# Designing a minibinder against a YbgC/FadM family thioesterase

The target is a YbgC/FadM family acyl-CoA thioesterase from Chloroflexota.

Target sequence: MGPSGAGTDQKRVVETTLRVRYAETDAMGVVYHANYFVWFEVGRGDWFRAFGQDYGEWEALGFFLPVSEAHARFHAPARYADTITVRTWIEEARSRSVTLGYEALDTDSQKRLASGWTKHICMDSEGQACRLPGDMQELLEQA

Starting binder: GASDRESRRERLRALQLFLFFLRLILRLANLRDPPDYEVTVKFFEDDDGNFKMRFTDDRGEVEVYTINVETGEVELDPDN

Predicted structure:
């Protein structure tokens, strides 16, 4: 099925490789911490593509997964032109919500740069909290 | 109709993500080097229906912003 990550024994881990872009860095070439959340978002999209449907297909059906809460811990800096591996997995799934976990590593050294999670609440097109679609729930339960 | 509400919800989600990253960037602008720095961001509605965003870090700093979802304006709530 999809790729698995090291150290996450029973979880489906997807790895996304990114190269740090100049626009993501300050004058000293160090990545602004907020860009890790953008990288996590890319990893989240890759996870769904690897094991299910593209996020946009769910949205076309009227189901949305906005972020309700996000967390990051920053362990070490990344710099312009570094290659980053983002590891993404499902931490927890509930009837109306899902939490994804993330880890960002320097691809070459495997140094841990950041870790975090995002919580998502399923919402319908009216903006009301709703249950995750049944096939999405099945997907997340297999994680 | 339903198409108009779907478009508004898509804009709301896009706005939440943009404002999330903008405020996170502003909060984290000076955090280039500290190891083990942690940040948590939470979106919620208060009892009056105002859309809010709360930043909390491991240094004990808390900031709450009110977001006007119709205009995109963001205002730091008063510190008490």
């Amino acid at each position: 099925m999809g790729p698995s990550g090291a150290g996450t024994d029973q979880k489906r881990v997807v790895e996304t490789t990114l190269r740090v872009r100049y626009a993501e860095t300050d004058a000293m070439g160090v990545v602004y911490h907020a860009n890790y959340f953008v990288w996590f978002e890319v990893g989240r999209g890759d996870w769904f593509r690897a094991f299910g449907q593209d996020y946009g297909e769910w949205e076309a059906l009227g189901f949305f997964l906005p972020v309700s809460e996000a967390h990051a811990r920053f362990h070490a800096p990344a710099r312009y032109a570094d290659t980053i591996t983002v590891r993404t997995w499902i931490e927890e799934a509930r009837s109306r919500s899902v939490t994804l976990g993330y880890e960002a590593l320097d691809t070459d050294s495997q140094k841990r740069l950041a870790s975090g999670w995002t919580k998502h609440i399923c919402m319908d097109s009216e903006g009301q909290a709703c249950r995750l679609p049944g096939d999405m729930q099945e997907l997340l339960e297999q994680a | 109709g339903a198409s108009d509400r779907e478009s508004r919800r898509e804009r709301l989600r896009a706005l939440q993500l943009f404002l999330f990253f903008l405020r996170l960037i502003l909060r984290l602008a000076n955090l280039r080097d500290p190891p083990d720095y942690e940040v948590t961001v939470k979106f919620f509605e208060d009892d009056d229906g105002n859309f809010k965003m709360r930043f909390t870090d491991d240094r004990g700093e808390v900031e709450v912003y009110t977001i006007n979802v119709e205009t995109g304006e963001v205002e730091l709530d008063p510190d008490n």

All structures and effects on binding described here are computed predictions, not laboratory measurements.

## 1. L15M

What happens when methionine replaces Leu15 in the binder's helix? Predicted binding is stronger. The leucine has no lasting contact with the target, whereas Met15 lies against target Pro66, Ser68 and Met123, probably because its longer, flexible chain can reach them. Nearby, binder Leu12 gains contact with target Phe64, and binder Arg9 forms a salt bridge with target Glu126. This variant becomes the parent, the design on which further substitutions are made.

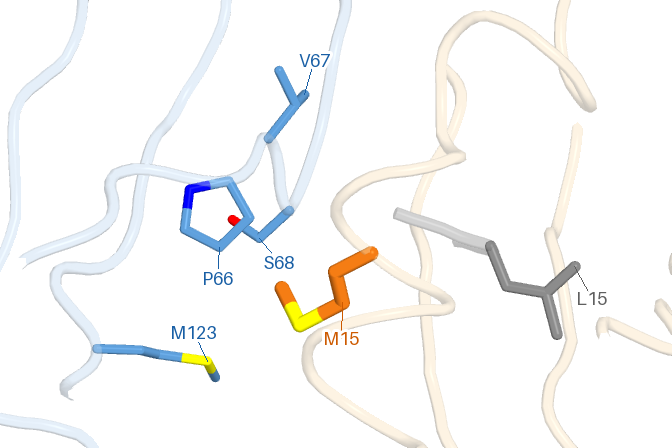
L15M with the old binder laid onto the new pose, showing the old side chain in gray, the new one in orange, and target Pro66, Val67, Ser68 and Met123 in blue. The close-ups each come from a single predicted structure, whose polar contacts are dashed; only those that persist from model to model count as bonds in the text.

## 2. V39H

How does histidine fare in place of Val39, in the binder's first strand? Predicted binding is much weaker. The valine touches target Phe37 and makes backbone hydrogen bonds with target His71 and Ala72. With histidine, no reliable binding arrangement emerges. A bulky polar ring may suit this spot poorly, and the parent stays.

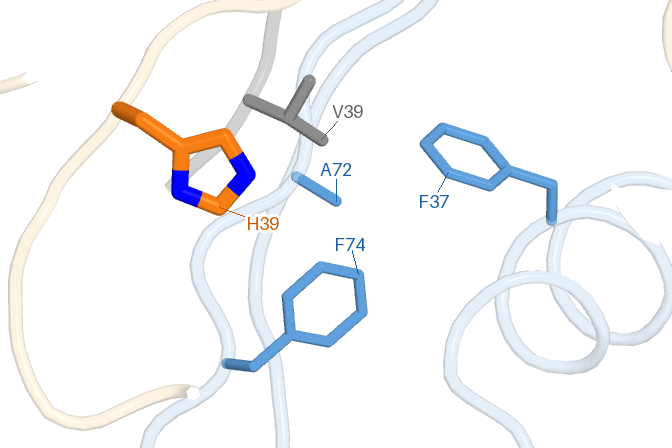
V39H laid onto the parent's pose, with target Phe37, Ala72 and Phe74.

## 3. L19N + R23T + R32L

What comes of changing these three helix positions together? The variant underperforms in silico and is dropped. Binder Leu19 rests on target Phe37, Val38 and Glu41, while Asn19 only grazes target Arg44 and Val67. Thr23 hardly reaches target Ala34 and Val38, which Arg23 covers, and Leu32 cannot keep the arginine's salt bridge to target Asp26. Losing nonpolar contact and a charge pair could both matter, but their effects cannot be separated.

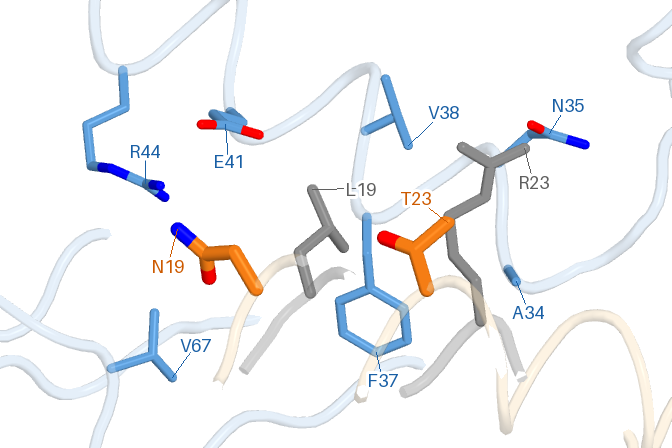
L19N + R23T, with target Ala34, Asn35, Phe37, Val38, Glu41, Arg44 and Val67.

## 4. F18L

What does leucine do in place of Phe18, in the binder's helix? Predicted binding is sharply reduced. The phenylalanine lies across target Val67 and Ala70, but leucine reaches only Val67. Being hydrophobic is apparently not enough here, and the ring's breadth may be needed to reach along the target's strand. Phe18 stays.

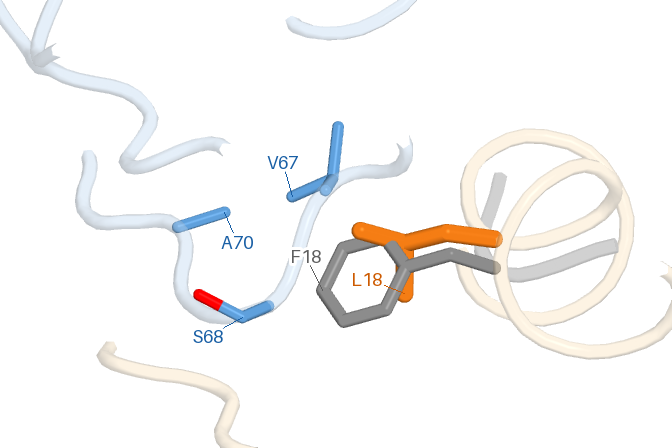
F18L, with target Val67, Ser68 and Ala70.

## 5. L19M + V39N + F43M

How does one helix substitution combine with two in the first strand? The variant underperforms badly in silico and is discarded. In the parent, Leu19 and Val39 both touch target Phe37, and the backbone of Phe43 bonds to target Ser68. The variant cannot be placed on the target with confidence. Asn39 is a suspect, since polar histidine there has a similar effect, but either methionine may contribute.

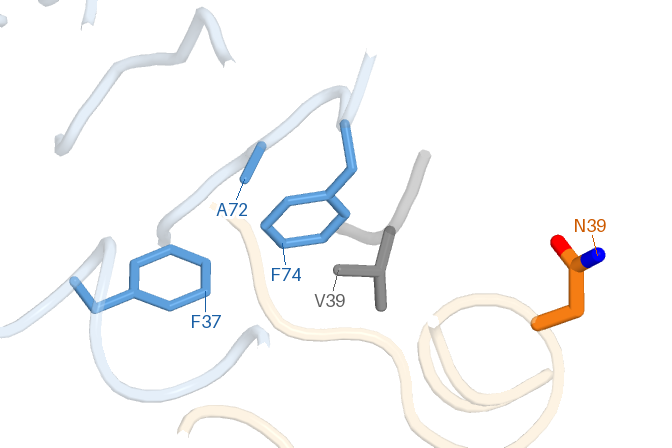
V39N laid onto the parent's pose, with target Phe37, Ala72 and Phe74.

## 6. D33A

What follows when Asp33, at the end of the binder's helix, becomes alanine? Predicted binding is improved, making this the new parent. The aspartate has no persistent target contact, and alanine only brushes target His33. Elsewhere, binder Phe18 gains contact with target Glu69. These small changes hardly explain the gain, though alanine's preference for helices might help.

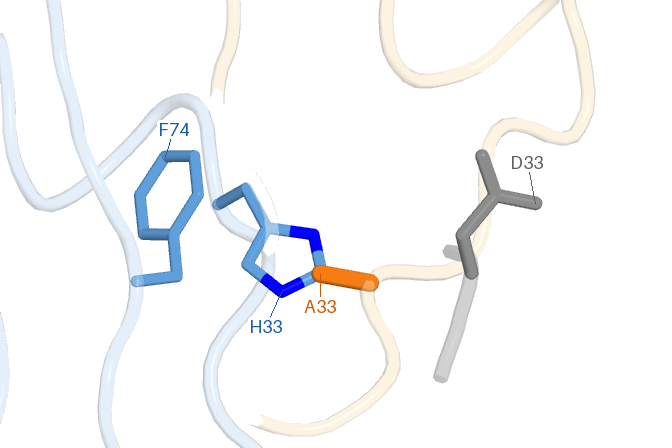
D33A, with target His33 and Phe74.

## 7. R9K + P34G + D36R

What is the effect of a lysine in the helix and two substitutions in the following loop? The variant outperforms the parent in silico, and all three are carried forward. Lys9 preserves the arginine's salt bridge with target Glu126, while Gly34 gives up the proline's faint touch on target Phe74. Asp36 has a salt bridge to target Arg73 and a backbone bond to Phe74; Arg36 instead makes a backbone hydrogen bond with target His33.

Binder Val39 now rests against target Phe37 and Phe74, as binder Tyr37 loses its packing on Phe74. A more flexible loop may let the strand settle better, but no single substitution can be credited.

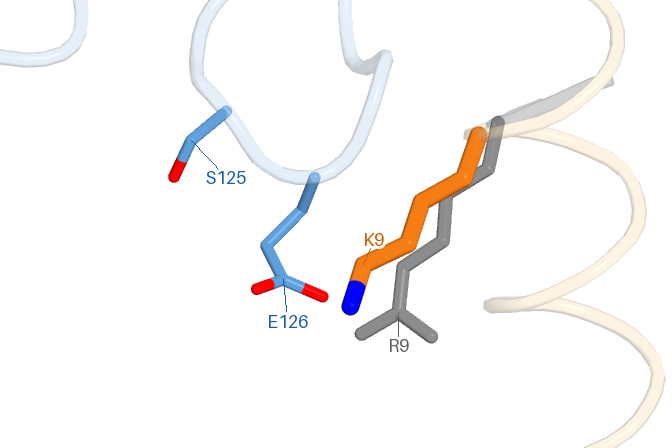
R9K, with target Ser125 and Glu126.

## 8. F43H

What if Phe43, in the binder's first strand, becomes histidine? Predicted binding is weaker, so the parent is retained. Both residues make the same backbone hydrogen bond with target Ser68, leaving the loss unexplained by contacts. The nonpolar ring may help support the binder's own fold.

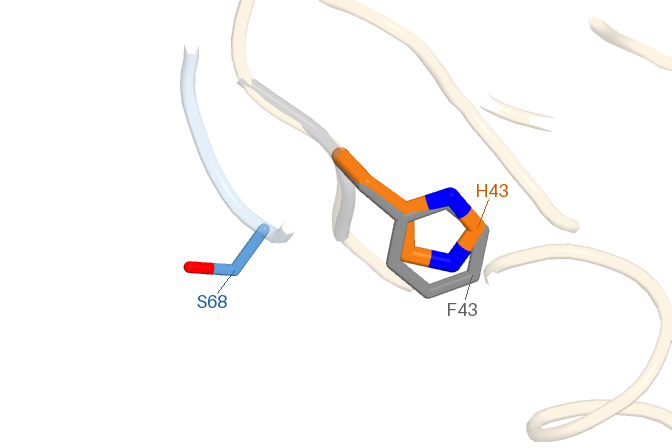
F43H, with target Ser68.

## 9. F18H

How does histidine compare with phenylalanine at binder position 18? Predicted binding is far weaker. Phe18 now spans target Val67, Ser68, Glu69 and Ala70, whereas His18 just skims Val67. Binder Lys42 also loses contact with target Glu69. A smaller, polar ring seems unable to cover this surface, and Phe18 is kept.

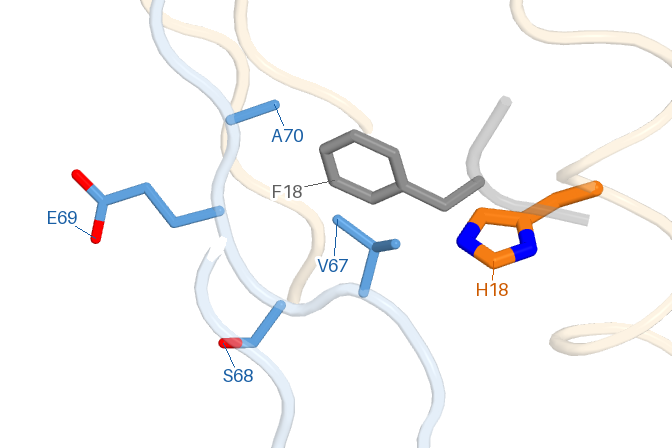
F18H, with target Val67, Ser68, Glu69 and Ala70.

## 10. L31I + Y37I + D47K

What happens with isoleucines in the helix and the next loop, plus a charge reversal in a later loop? Predicted binding is greatly reduced, and the variant is set aside. Binder positions 31 and 47 have no regular target contact before or after, and Ile37 keeps the tyrosine's backbone bond to target Phe74. The losses lie along the helix, where binder Phe18, Arg23 and Leu26 part from target Ser68, Val38 and Phe37, respectively. That suggests an indirect effect, though its source is unclear.

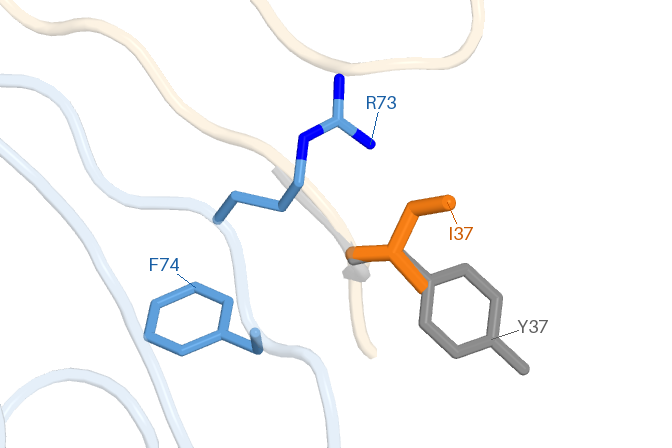
Y37I, with target Arg73 and Phe74.

## 11. E63Y

What does tyrosine do in place of Glu63, in the binder's third strand? This variant falls far behind the parent in silico and is not kept. Neither residue makes a stable target contact. Yet binder Phe18 trades target Ser68 and Glu69 for Phe37, and binder Arg23 loses target Val38. The bulky ring may alter how the binder's helix sits, but the contacts do not show how.

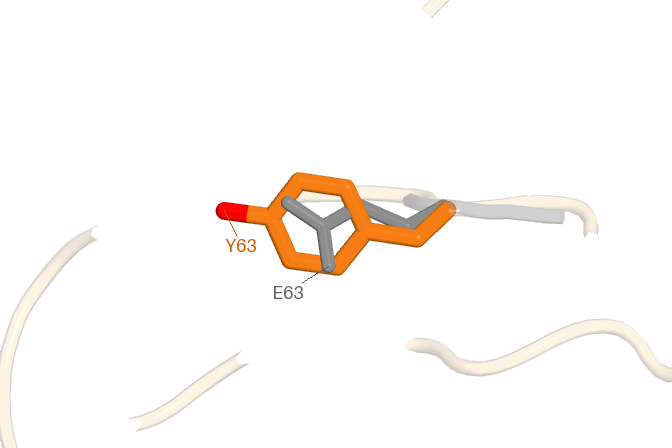
E63Y, with no target residue close enough to be drawn.

## 12. F18Y

What difference does a hydroxyl group on the ring of binder Phe18 make? Predicted binding is much weaker, and the parent stands. Of the target stretch from Val67 to Ala70, tyrosine retains only Val67, and binder Arg23 comes away from target Ala34 and Val38. Taken with leucine and histidine, this suggests a close fit that needs both the shape and the nonpolar character of phenylalanine.

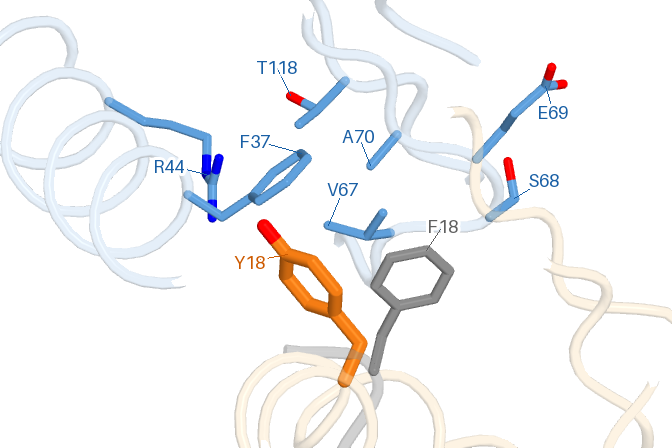
F18Y, with target Phe37, Arg44, Val67, Ser68, Glu69, Ala70 and Thr118.

## 13. V41L

How does leucine fare at Val41, in the binder's first strand? Predicted binding drops steeply, so valine stays. Leu41 keeps the backbone bond to target Ala70 and adds contact with target Phe37, but binder Phe18 loses target Ser68, Glu69 and Ala70. The longer side chain may crowd Phe18 out of place, so a new contact can come at the expense of a more useful one.

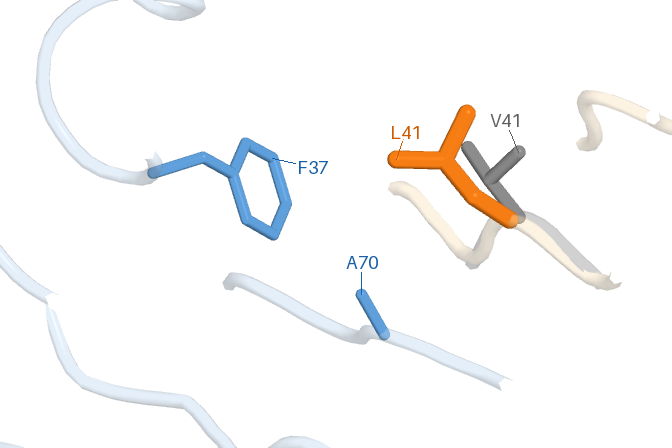
V41L, with target Phe37 and Ala70.

## 14. V41F

And what does phenylalanine do at that position? It underperforms valine by a wide margin in silico and is rejected. Phe41 also holds the backbone bond to target Ala70 and reaches target Phe37. Binder Phe18 again loses target Ser68 and Glu69, and binder Arg23 loses target Val38. Extra bulk between the binder's strand and helix seems to disturb their fit.

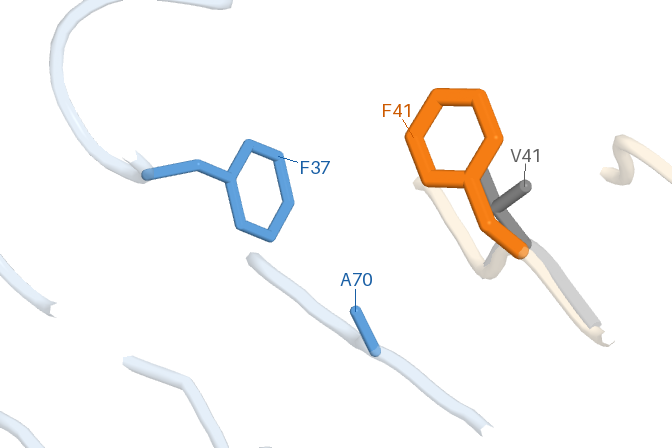
V41F, with target Phe37 and Ala70.

## 15. L26F + Y37I + F43H

What results from substitutions in the helix, loop and first strand together? Predicted binding is far weaker, and none is adopted. Leu26 touches target Ala34 and Phe37, and Phe26 extends this to target His33 and Phe74. Ile37 and His43 keep their backbone bonds to target Phe74 and Ser68. However, binder Leu19 and Arg23 both leave target Val38, and binder Phe18 leaves Ser68. F43H is unfavorable alone and Y37I appears in another much weaker prediction, so Phe26 cannot be singled out.

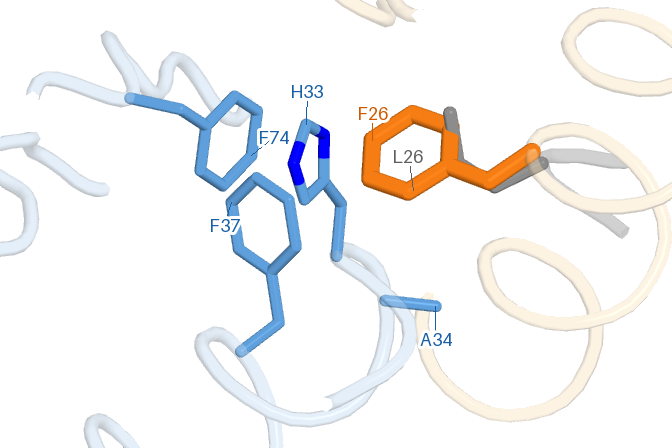
L26F, with target His33, Ala34, Phe37 and Phe74.

## 16. R23H

What happens when histidine replaces Arg23 in the binder's helix? Predicted binding is essentially unchanged, and the parent remains. Arginine lies on target Ala34 and Val38, while histidine lies on Ala34 and Asn35. One contact appears to make up for the other, suggesting that arginine's charge is not essential here.

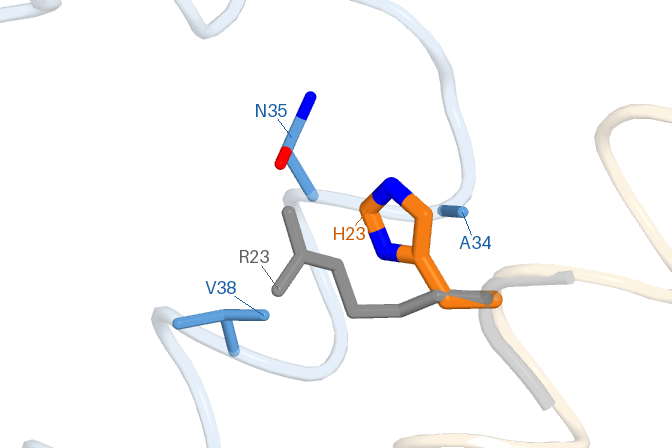
R23H, with target Ala34, Asn35 and Val38.

## 17. L19V + Y65F + L76R

How does valine in the helix combine with changes in the third and fourth strands? The variant strongly underperforms in silico and is dropped. Val19 keeps target Glu41 but loses the leucine's contacts with target Phe37 and Val38, and binder Phe18 loses target Ser68 and Glu69. Binder positions 65 and 76 have no sustained target contact in either design. Valine may be too short, or the charged Arg76 may unsettle the binder's fold.

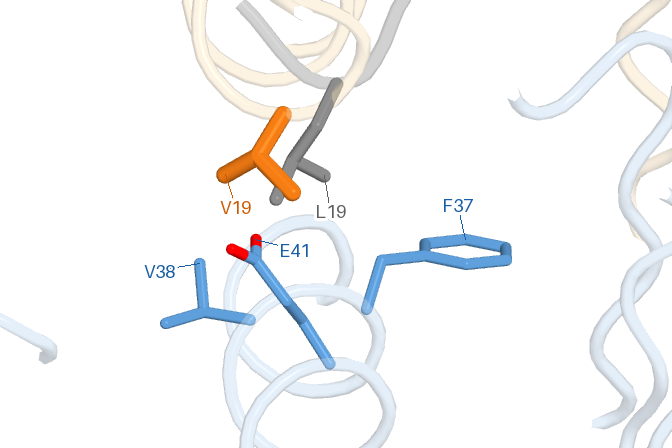
L19V, with target Phe37, Val38 and Glu41.

## 18. V41Q

What does glutamine do in place of binder Val41? Predicted binding is greatly reduced, so valine is kept. The binder shifts, with Gln41 bonding to the backbone of target Ala72 instead of Ala70 and touching target Phe74. Binder Tyr37 moves against target Phe74, His75 and Ala76, while binder Leu12 loses target Phe64 and Gly127. Like leucine and phenylalanine, glutamine is longer than valine and lacks its strand-favoring branch next to the backbone, which may explain why all three fare poorly.

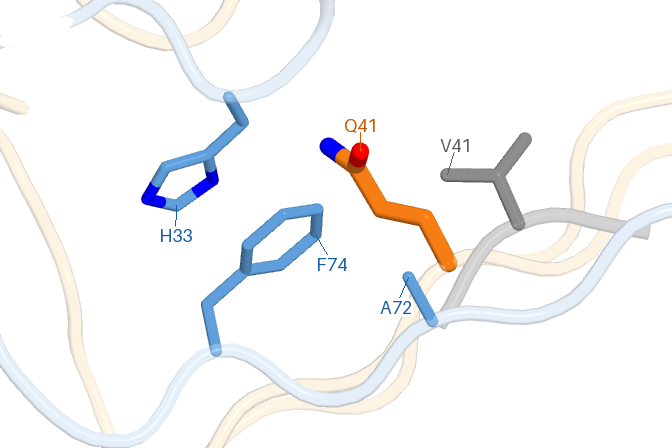
V41Q with the old binder laid onto the new pose, showing target His33, Ala72 and Phe74.

## What this target wants from a binder

The best design is variant 7, which carries R9K + L15M + D33A + P34G + D36R. Its predicted binding is much stronger than that of the starting binder, and its interface is modelled with confidence.

Final binder: GASDRESRKERLRAMQLFLFFLRLILRLANLRAGPRYEVTVKFFEDDDGNFKMRFTDDRGEVEVYTINVETGEVELDPDN

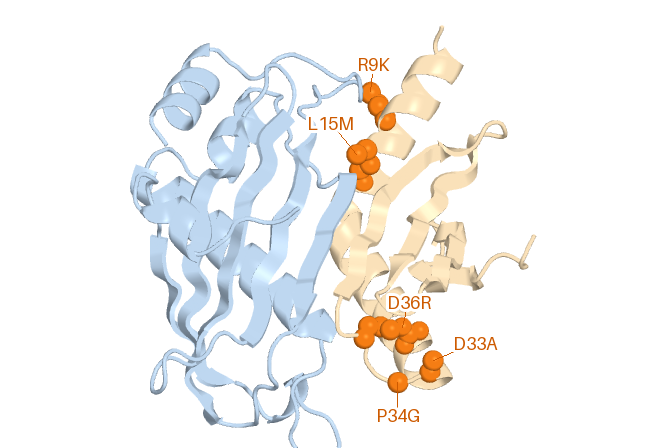
The final complex, with the target in pale blue, the binder in pale orange and the side chains that differ from the start as orange spheres.

The predictions favor a binder strand, with the loop leading into it, paired along target Ser68 to Phe74 through the backbones of binder Tyr37, Val39, Val41 and Phe43. Compact valines suit positions 39 and 41, and phenylalanine is preferred to histidine at 43.

Beside this strand, they favor a helix with a nonpolar face. Binder Met15 reaches target Pro66 and Met123, and Phe18 covers target Val67 to Ala70. Binder Leu12 rests on target Phe64, while Leu19, Leu22 and Leu26 gather around target Phe37, although these leucines are never varied alone. Position 23 accepts arginine or histidine, and alanine is preferred to aspartate at 33. Near the start of the helix, positively charged Arg5 and Lys9 pair with target Glu126.

The predictions disfavor leucine, histidine or tyrosine at binder position 18, polar residues at 39 and longer side chains at 41. They also advise care away from the interface, as E63Y shows, and with any added contact that pulls binder Phe18 off the target's strand.